Changing a minibinder against a snail rhodanese domain

The surface this binder covers is made of helices and neighboring loops, where aromatic and aliphatic side chains lie alongside several positively charged ones. It belongs to a rhodanese domain-containing protein from Pomacea canaliculata, and the sequence shown may be just one domain of that protein.

Target sequence: MIRAKFPTVEYITTNTLTKWLGRADERKIILMDCRAPEEYNVSHLEGAHCVDWKNGDPCQLLSSLPSDKPHTVVCYCSVGYRSSVMAQKLQQYLATAESAFPVGSISVYNLEGSLFKWANEGRPMVDSRGQATRMCHPFSATWGLLLEKQLRNWGSSEK

The starting design is a helical minibinder of 93 residues that meets the target mainly through its first helix.

Starting sequence: DRRRFRRMLRELIEEAQYELDDAEDEYEMEKIAIEMLFAKYEAAISGGGGEGARKVIREFAEIQREVAAIMAGLKARIAYFRRLLERLRRALA

In silico complex, binder last:
């Protein structure tokens, strides 16, 4: 399973993330959507940044964050594989001498169950216009079977 | 000349390595998907009655066949690019 492949990656639950987002003025959360732009455009967590899970550079991805304050980064994708790869890369960079961040100043988490679990639980998402939606891109025919049928939206792939 | 040939080989190795990495990622992702679907269907079978359970078992068997075909194609791609890389690296050495 995913945890065994990425044993150092830390997780938070959908419930915990919901609580954290509800307290945005007390806790600044950096959301990294590790899916393709086509998936992101159907729906994503509000304020999430679409990042390239395979080729994204951790240094560049964190470059806009002030180094004098703690930050919490939450990675997600559809089911947690792509975001585990990204979370591991971020952790490895933060452990290097090249990191501008003090040890322990950036906490990196993977969302347990990722966006499919979030969507199946009816939790809030926005589309590319910022409008509330319950729809979620299913990624593939196989993976889409893990997402409730009524929530599946392939976006503009039919155009 | 010999330098141009070796440069061409290095470029082919890089392209083949990219294709191999891509195929290996796809294979791992399909493997994860079927494992997660199995857990979901196993729970549904445990919670259902006789008729409901048999329907779920048939549905899952069909999904397994479809995923197995995808994974077999990916295994063939992986084997092809591994053999290609071995040949290219020997030619470069």
């Amino acid at each position: 399973m995913i945890r065994a492949k990425f044993p150092t990656v830390e997780y938070i639950t959908t419930n915990t993330l919901t609580k954290w987002l509800g307290r945005a003025d007390e806790r600044k959360i950096i959301l990294m959507d590790c899916r393709a732009p086509e998936e992101y455009n159907v729906s994503h967590l509000e304020g999430a940044h679409c990042v390239d899970w395979k080729n994204g550079d951790p240094c560049q991805l964190l470059s806009s964050l002030p180094s004098d304050k703690p930050h919490t980064v939450v990675c997600y994708c559809s089911v947690g594989y792509r975001s585990s790869v990204m979370a591991q890369k971020l952790q490895q960079y933060l452990a290097t001498a090249e990191s501008a961040f003090p040890v322990g100043s950036i906490s990196v988490y993977n969302l347990e169950g990722s966006l499919f679990k979030w969507a199946n639980e009816g939790r809030p998402m926005v589309d590319s216009r910022g409008q509330a939606t319950r729809m979620c891109h299913p990624f593939s025919a196989t993976w889409g079977l893990l997402l409730e049928k009524q929530l599946r939206n392939w976006g503009s792939s039919e155009k | 000349d010999r330098r141009r040939f070796r440069r061409m080989l290095r470029e082919l190795i890089e392209e083949a390595q990219y294709e191999l990495d891509d195929a290996e990622d796809e294979y791992e992702m399909e493997k994860i998907a079927i494992e997660m679907l199995f857990a979901k269907y196993e729970a549904a079978i445990s919670g259902g009655g006789g008729e409901g359970a048999r329907k779920v078992i048939r549905e899952f068997a069909e999904i397994q066949r479809e995923v197995a075909a995808i994974m077999a194609g990916l295994k063939a791609r992986i084997a092809y690019f591994r053999r290609l890389l071995e040949r290219l690296r020997r030619a470069l050495a």

All structures and binding effects described here come from computation, and none has been measured. Each mutant is made from the best design so far and compared with it, and every change is to the binder.

What does D25K do, given that Asp25 in the binder's first helix forms a salt bridge with target Lys54? The result is a predicted loss, and the change is dropped. The mutant cannot be placed on the target with confidence, so its contacts are unknown. A longer, positively charged side chain near Lys54 is plausibly repelled.

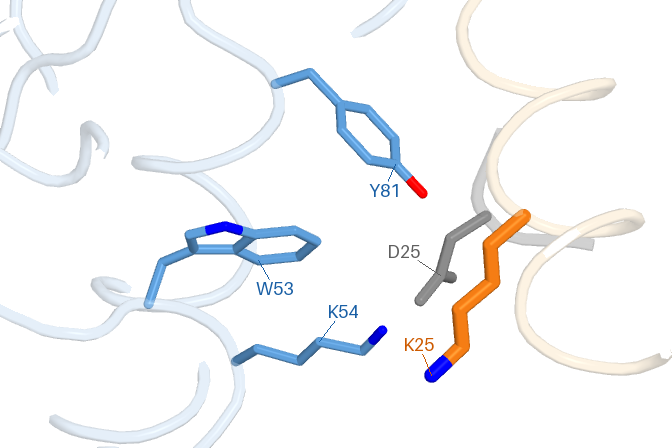
D25K is shown with target Trp53, Lys54 and Tyr81, with the old side chain gray, the new one orange and the target's residues blue. Dashes in these pictures mark polar contacts in a single prediction; some don't hold up in repeat predictions, and the text doesn't count them.

How does E30Q+A33L fare, when binder Glu30 only grazes target Thr142 and Ala33 rests against target Trp143? Predicted affinity rises sharply, and this becomes the best design so far. Gln30 has no lasting contact, while Leu33 lies against both Thr142 and Trp143. Leucine probably fills space that alanine left empty, though neither change is tried alone.

Other contacts shift too. Binder Asp25 trades its salt bridge for packing and a hydrogen bond with target Tyr81, and binder Tyr18 meets target Lys54. Binder Met29 loses a backbone hydrogen bond to Trp143, and binder Val67 leaves Thr142.

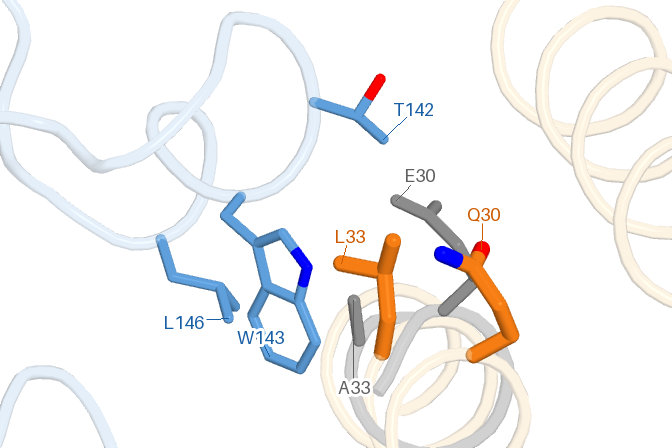
E30Q+A33L is shown with target Thr142, Trp143 and Leu146.

Binder Leu37 sits against target Leu145 and Leu146, and binder Tyr41 brushes Leu145. What follows from L37F+Y41H? The mutant ranks far lower and is set aside. Phe37 touches the same two leucines, His41 makes no regular contact, and binder Lys40 gains a hydrogen bond to the Leu146 backbone and a salt bridge with target Glu148. These contacts do not explain the drop. The rigid phenyl ring may fit poorly, but either change could be responsible.

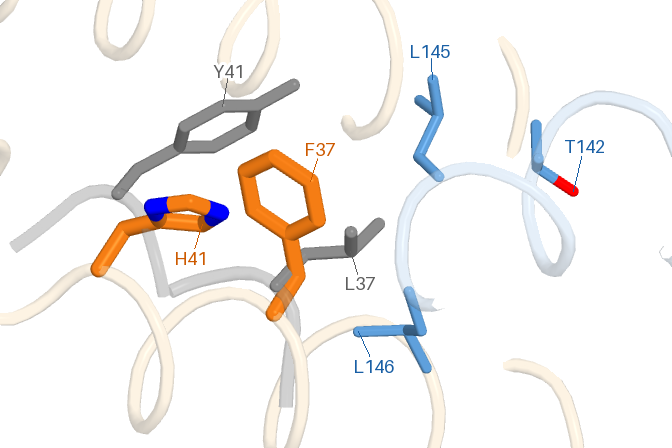
L37F+Y41H is shown with target Thr142, Leu145 and Leu146.

Binder Asp25 now lies against target Trp53 and Tyr81 and hydrogen-bonds to the tyrosine. What is the effect of D25N? It brings a predicted gain and is carried forward. Asn25 keeps the same packing and hydrogen bond. With the salt bridge already gone, a neutral amide is probably easier than a charged carboxylate to shield from water beside two aromatic rings. A preference for a short, uncharged side chain would also fit the result with lysine.

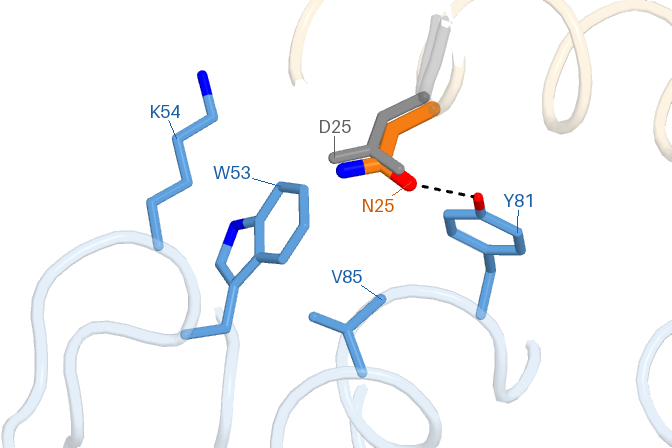
D25N is shown with target Trp53, Lys54, Tyr81 and Val85.

Does E19N matter, at a first-helix glutamate with no lasting hold on the target? Predicted affinity stays about level, and Glu19 is retained. Asn19 does not engage the target either, so the charge here seems to contribute little.

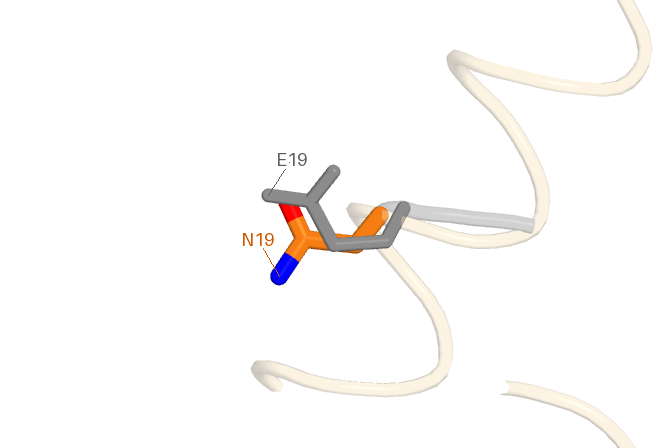
E19N is shown, with no target residue near enough to draw.

Binder Ile32 touches target Met1, Ile2, Tyr81 and Trp143, while Leu85 in the binder's second helix has no regular target contact. Where does I32L+L85Y land? It is expected to be a stronger binder and takes over as the best design so far. Leu32 keeps Ile2, Tyr81 and Trp143 but not Met1, and Tyr85 stays off the interface. Leucine's shape may suit this hydrophobic patch better, and it generally favors a helix more than isoleucine does, but a contribution from Tyr85 cannot be excluded.

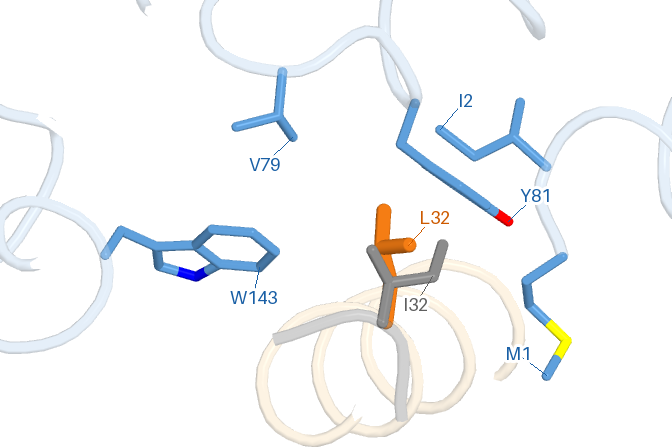
I32L is shown with target Met1, Ile2, Val79, Tyr81 and Trp143.

What happens with L33F, where the binder's leucine lies against target Thr142 and Trp143? Predicted affinity falls, so leucine stays. Phe33 keeps both contacts and also reaches target Leu146, but binder Leu32 loses Trp143 and Ile63, in the second helix, loses Thr142. The ring seems to crowd its neighbors, which suggests that this site suits a medium-sized side chain.

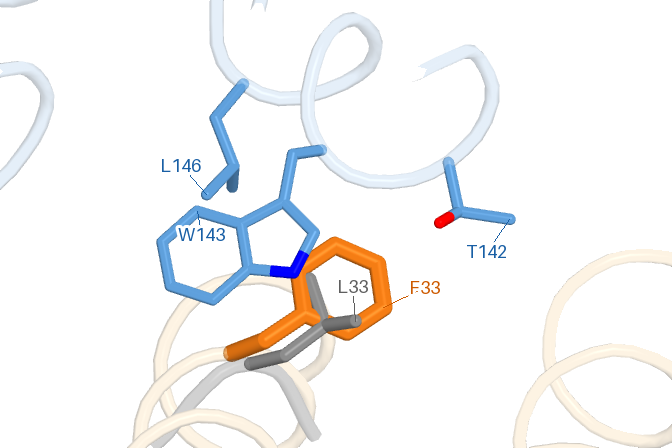
L33F is shown with target Thr142, Trp143 and Leu146.

Binder Asp22 forms a salt bridge with target Lys54. How does D22Y compare? This mutant ranks lower and is not kept. Tyr22 makes only glancing contact with Lys54, and binder Ile63 loses Thr142. The likely cost is the missing charge pair, which a neutral ring cannot supply.

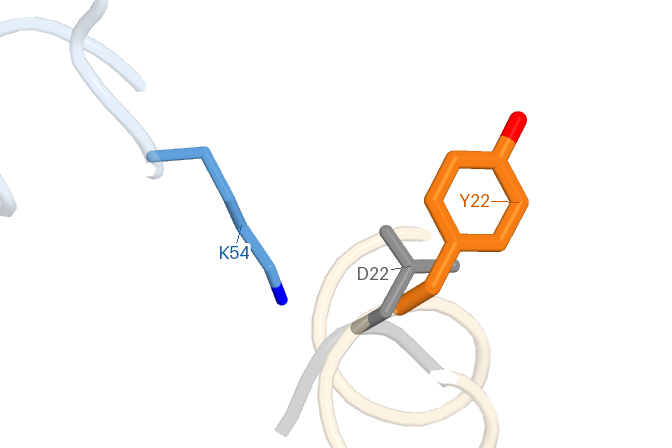
D22Y is shown with target Lys54.

What comes of E15D+L32T, when binder Glu15 has no settled target contact and Leu32 touches target Ile2, Tyr81 and Trp143? There is a large predicted loss, and the pair is discarded. Asp15 remains off the interface, while Thr32 keeps Ile2 and Trp143 but loses Tyr81. Binder Ile63 moves from target Thr142 to Leu145, and binder Tyr18 meets target Lys54. The short, polar threonine is the likelier cause, although this mutant cannot separate the two changes.

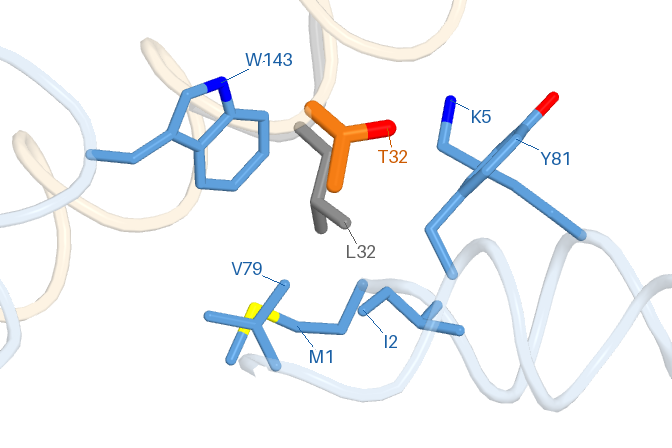
L32T is shown with target Met1, Ile2, Lys5, Val79, Tyr81 and Trp143.

Neither Leu12 nor Lys31 in the binder's first helix holds on to the target. What does L12Q+K31A do? The ranking is essentially unchanged, and neither change is adopted. Gln12 and Ala31 make no lasting contacts. Binder Met29 loses its packing against target Phe139 and Trp143, apparently at little cost.

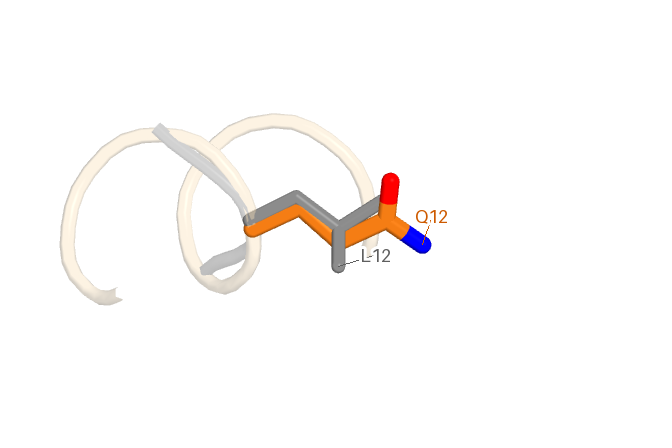
L12Q is shown, with no target residue within drawing range.

How about M8T+L32T, which changes binder Met8, away from the interface, along with the leucine against target Ile2, Tyr81 and Trp143? Predicted affinity falls steeply, and the best design so far stands. Thr8 does not engage the target, Thr32 again misses Tyr81, and binder Ile63 loses Thr142. A similar drop with a different partner change strengthens the suspicion that threonine underfills the patch.

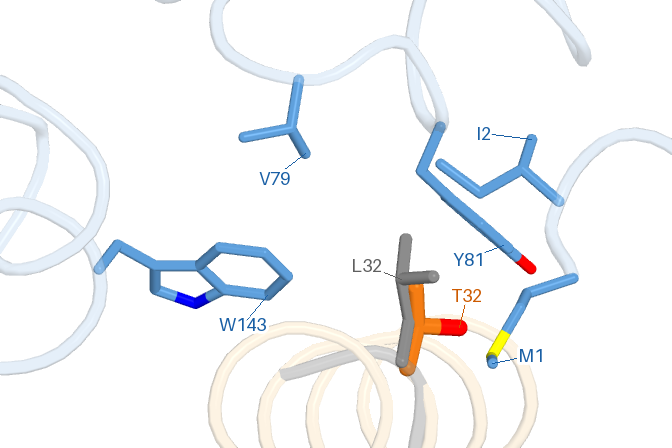
L32T is shown beside target Met1, Ile2, Val79, Tyr81 and Trp143.

Binder Lys40 hydrogen-bonds to the backbone of target Leu145. What is the result of K40N? The mutant is expected to be a weaker binder, so lysine remains. Asn40 rests against target Leu146, and the hydrogen bond is gone. Asparagine can donate such bonds, but it is probably too short to reach this backbone oxygen.

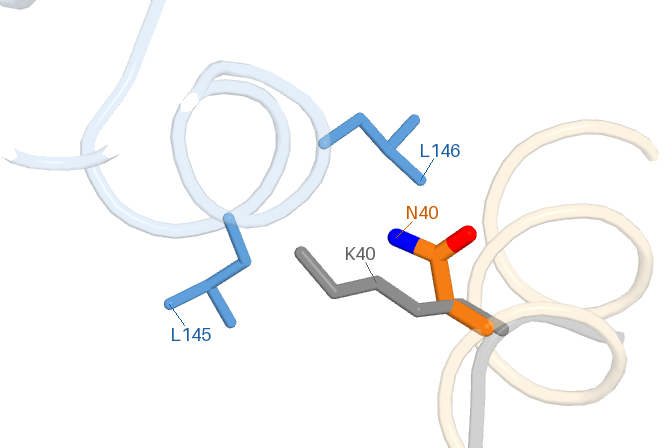
K40N is shown with target Leu145 and Leu146.

Binder Glu28 lies against target Tyr81. Does E28D shift the prediction? It ranks about the same and is not carried forward. Asp28 still touches Tyr81 and adds packing and a salt bridge with target Lys5. An exposed charge pair competes with water, and aspartate favors helices less than glutamate does, either of which might explain why the new bridge brings no clear benefit.

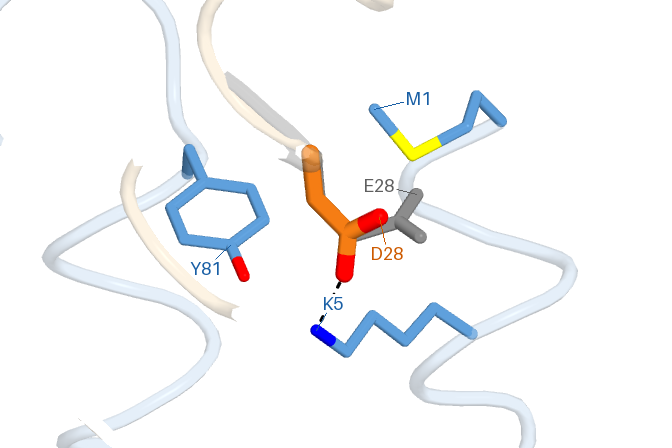
E28D is shown with target Met1, Lys5 and Tyr81.

In R3P+L32T, binder Arg3 starts with no regular target contact, and Leu32 with contacts to target Ile2, Tyr81 and Trp143. How does this pair rank? It comes out far lower and is dropped. Pro3 stays off the target, Thr32 lacks the Tyr81 contact, and binder Ile63 leaves Thr142. Proline may disturb the start of the helix, but Thr32 is common to three large predicted losses. That points strongly to it, even though it is never tried alone.

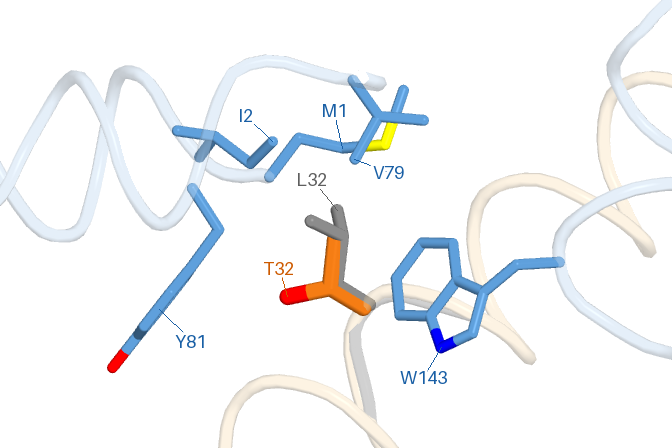
L32T is shown among target Met1, Ile2, Val79, Tyr81 and Trp143.

What is the effect of R7M+I34R, at two first-helix positions with no persistent target contact? The outcome is a predicted loss, and the pair is not kept. Neither Met7 nor Arg34 engages the target, though binder Ile63 loses Thr142. The contacts give no direct explanation. Ile34 might help pack the binder's own helices, a role that a charged arginine would fill poorly.

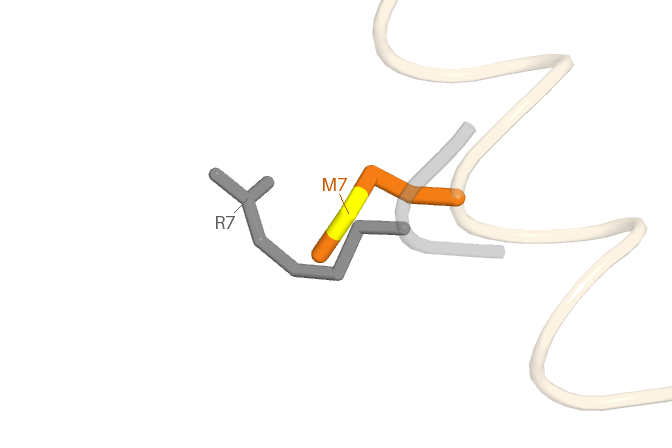
R7M is shown, with no target residue close enough to include.

And what does R7M do by itself, replacing that same off-interface arginine? Predicted affinity barely moves, and Arg7 stays. Met7 again has no lasting target contact. By inference, the loss in the preceding pair comes mainly from I34R.

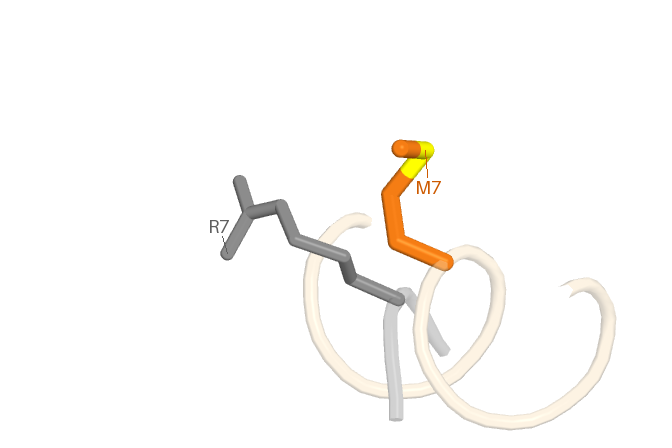
R7M is shown without target residues, as none lies close enough.

Binder Arg2, near the start of the chain, has no steady partner on the target. How does R2K fare? There is no clear predicted gain or loss, so the design is left as it is. Lys2 also stays off the target, while binder Leu32 picks up a contact with target Met1. Exchanging one positive side chain for another probably matters little here.

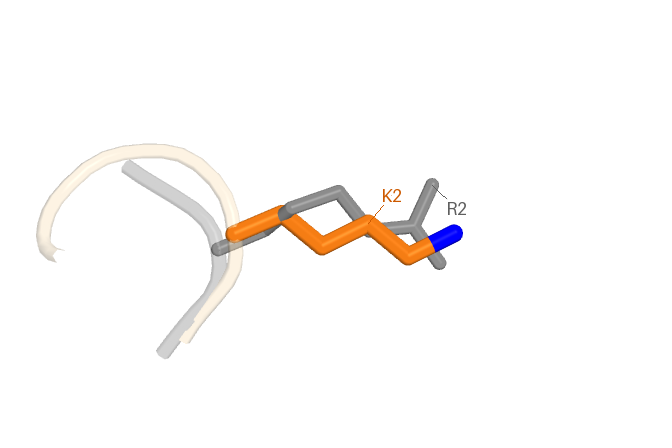
R2K is shown, with no target residue nearby to draw.

What happens when K31A is made alone, at a binder lysine with no regular target contact? The mutant ranks about level and is not adopted. Ala31 just grazes target Met1, and binder Met29 again loses Phe139 and Trp143. As with L12Q+K31A, this suggests that those two methionine contacts are dispensable.

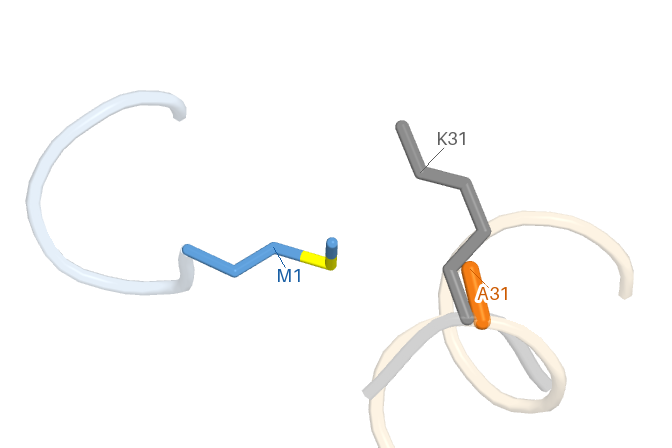
K31A is shown with target Met1.

The best design overall carries D25N+E30Q+I32L+A33L+L85Y. It ranks far higher than the starting design, and its interface is predicted with confidence.

Final sequence: DRRRFRRMLRELIEEAQYELDDAENEYEMQKLLIEMLFAKYEAAISGGGGEGARKVIREFAEIQREVAAIMAGLKARIAYFRRLYERLRRALA

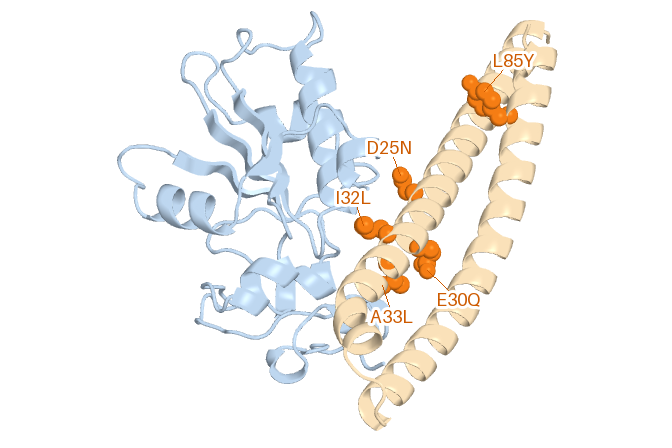
The whole final complex is shown with the target pale blue, the binder pale orange and the side chains that differ from the start as orange spheres.

For this target, the predictions favor a helix with medium-sized hydrophobic side chains at the center of its binding face. Binder Leu32 covers target Ile2, Tyr81 and Trp143, and binder Leu33 covers Thr142 and Trp143. Binder Met36 and Leu37 extend that face over target Val79, Leu145 and Leu146, while Glu28 and Met29 rest on Tyr81 and Ile63 reaches Thr142 from the second helix.

Around this center, the predictions favor an acid at binder position 22 to pair with target Lys54, a short neutral amide at 25 to hydrogen-bond with target Tyr81, and a long donor such as lysine at 40 to reach the target's Leu145 backbone. Either acid serves at 28.

They disfavor lysine at binder position 25, tyrosine at 22, phenylalanine at 33 and asparagine at 40. On the evidence of paired changes, they also argue against threonine at 32, arginine at 34 and the combination L37F+Y41H. Extra contacts alone do not ensure a predicted gain, and the fit of each side chain appears to matter more.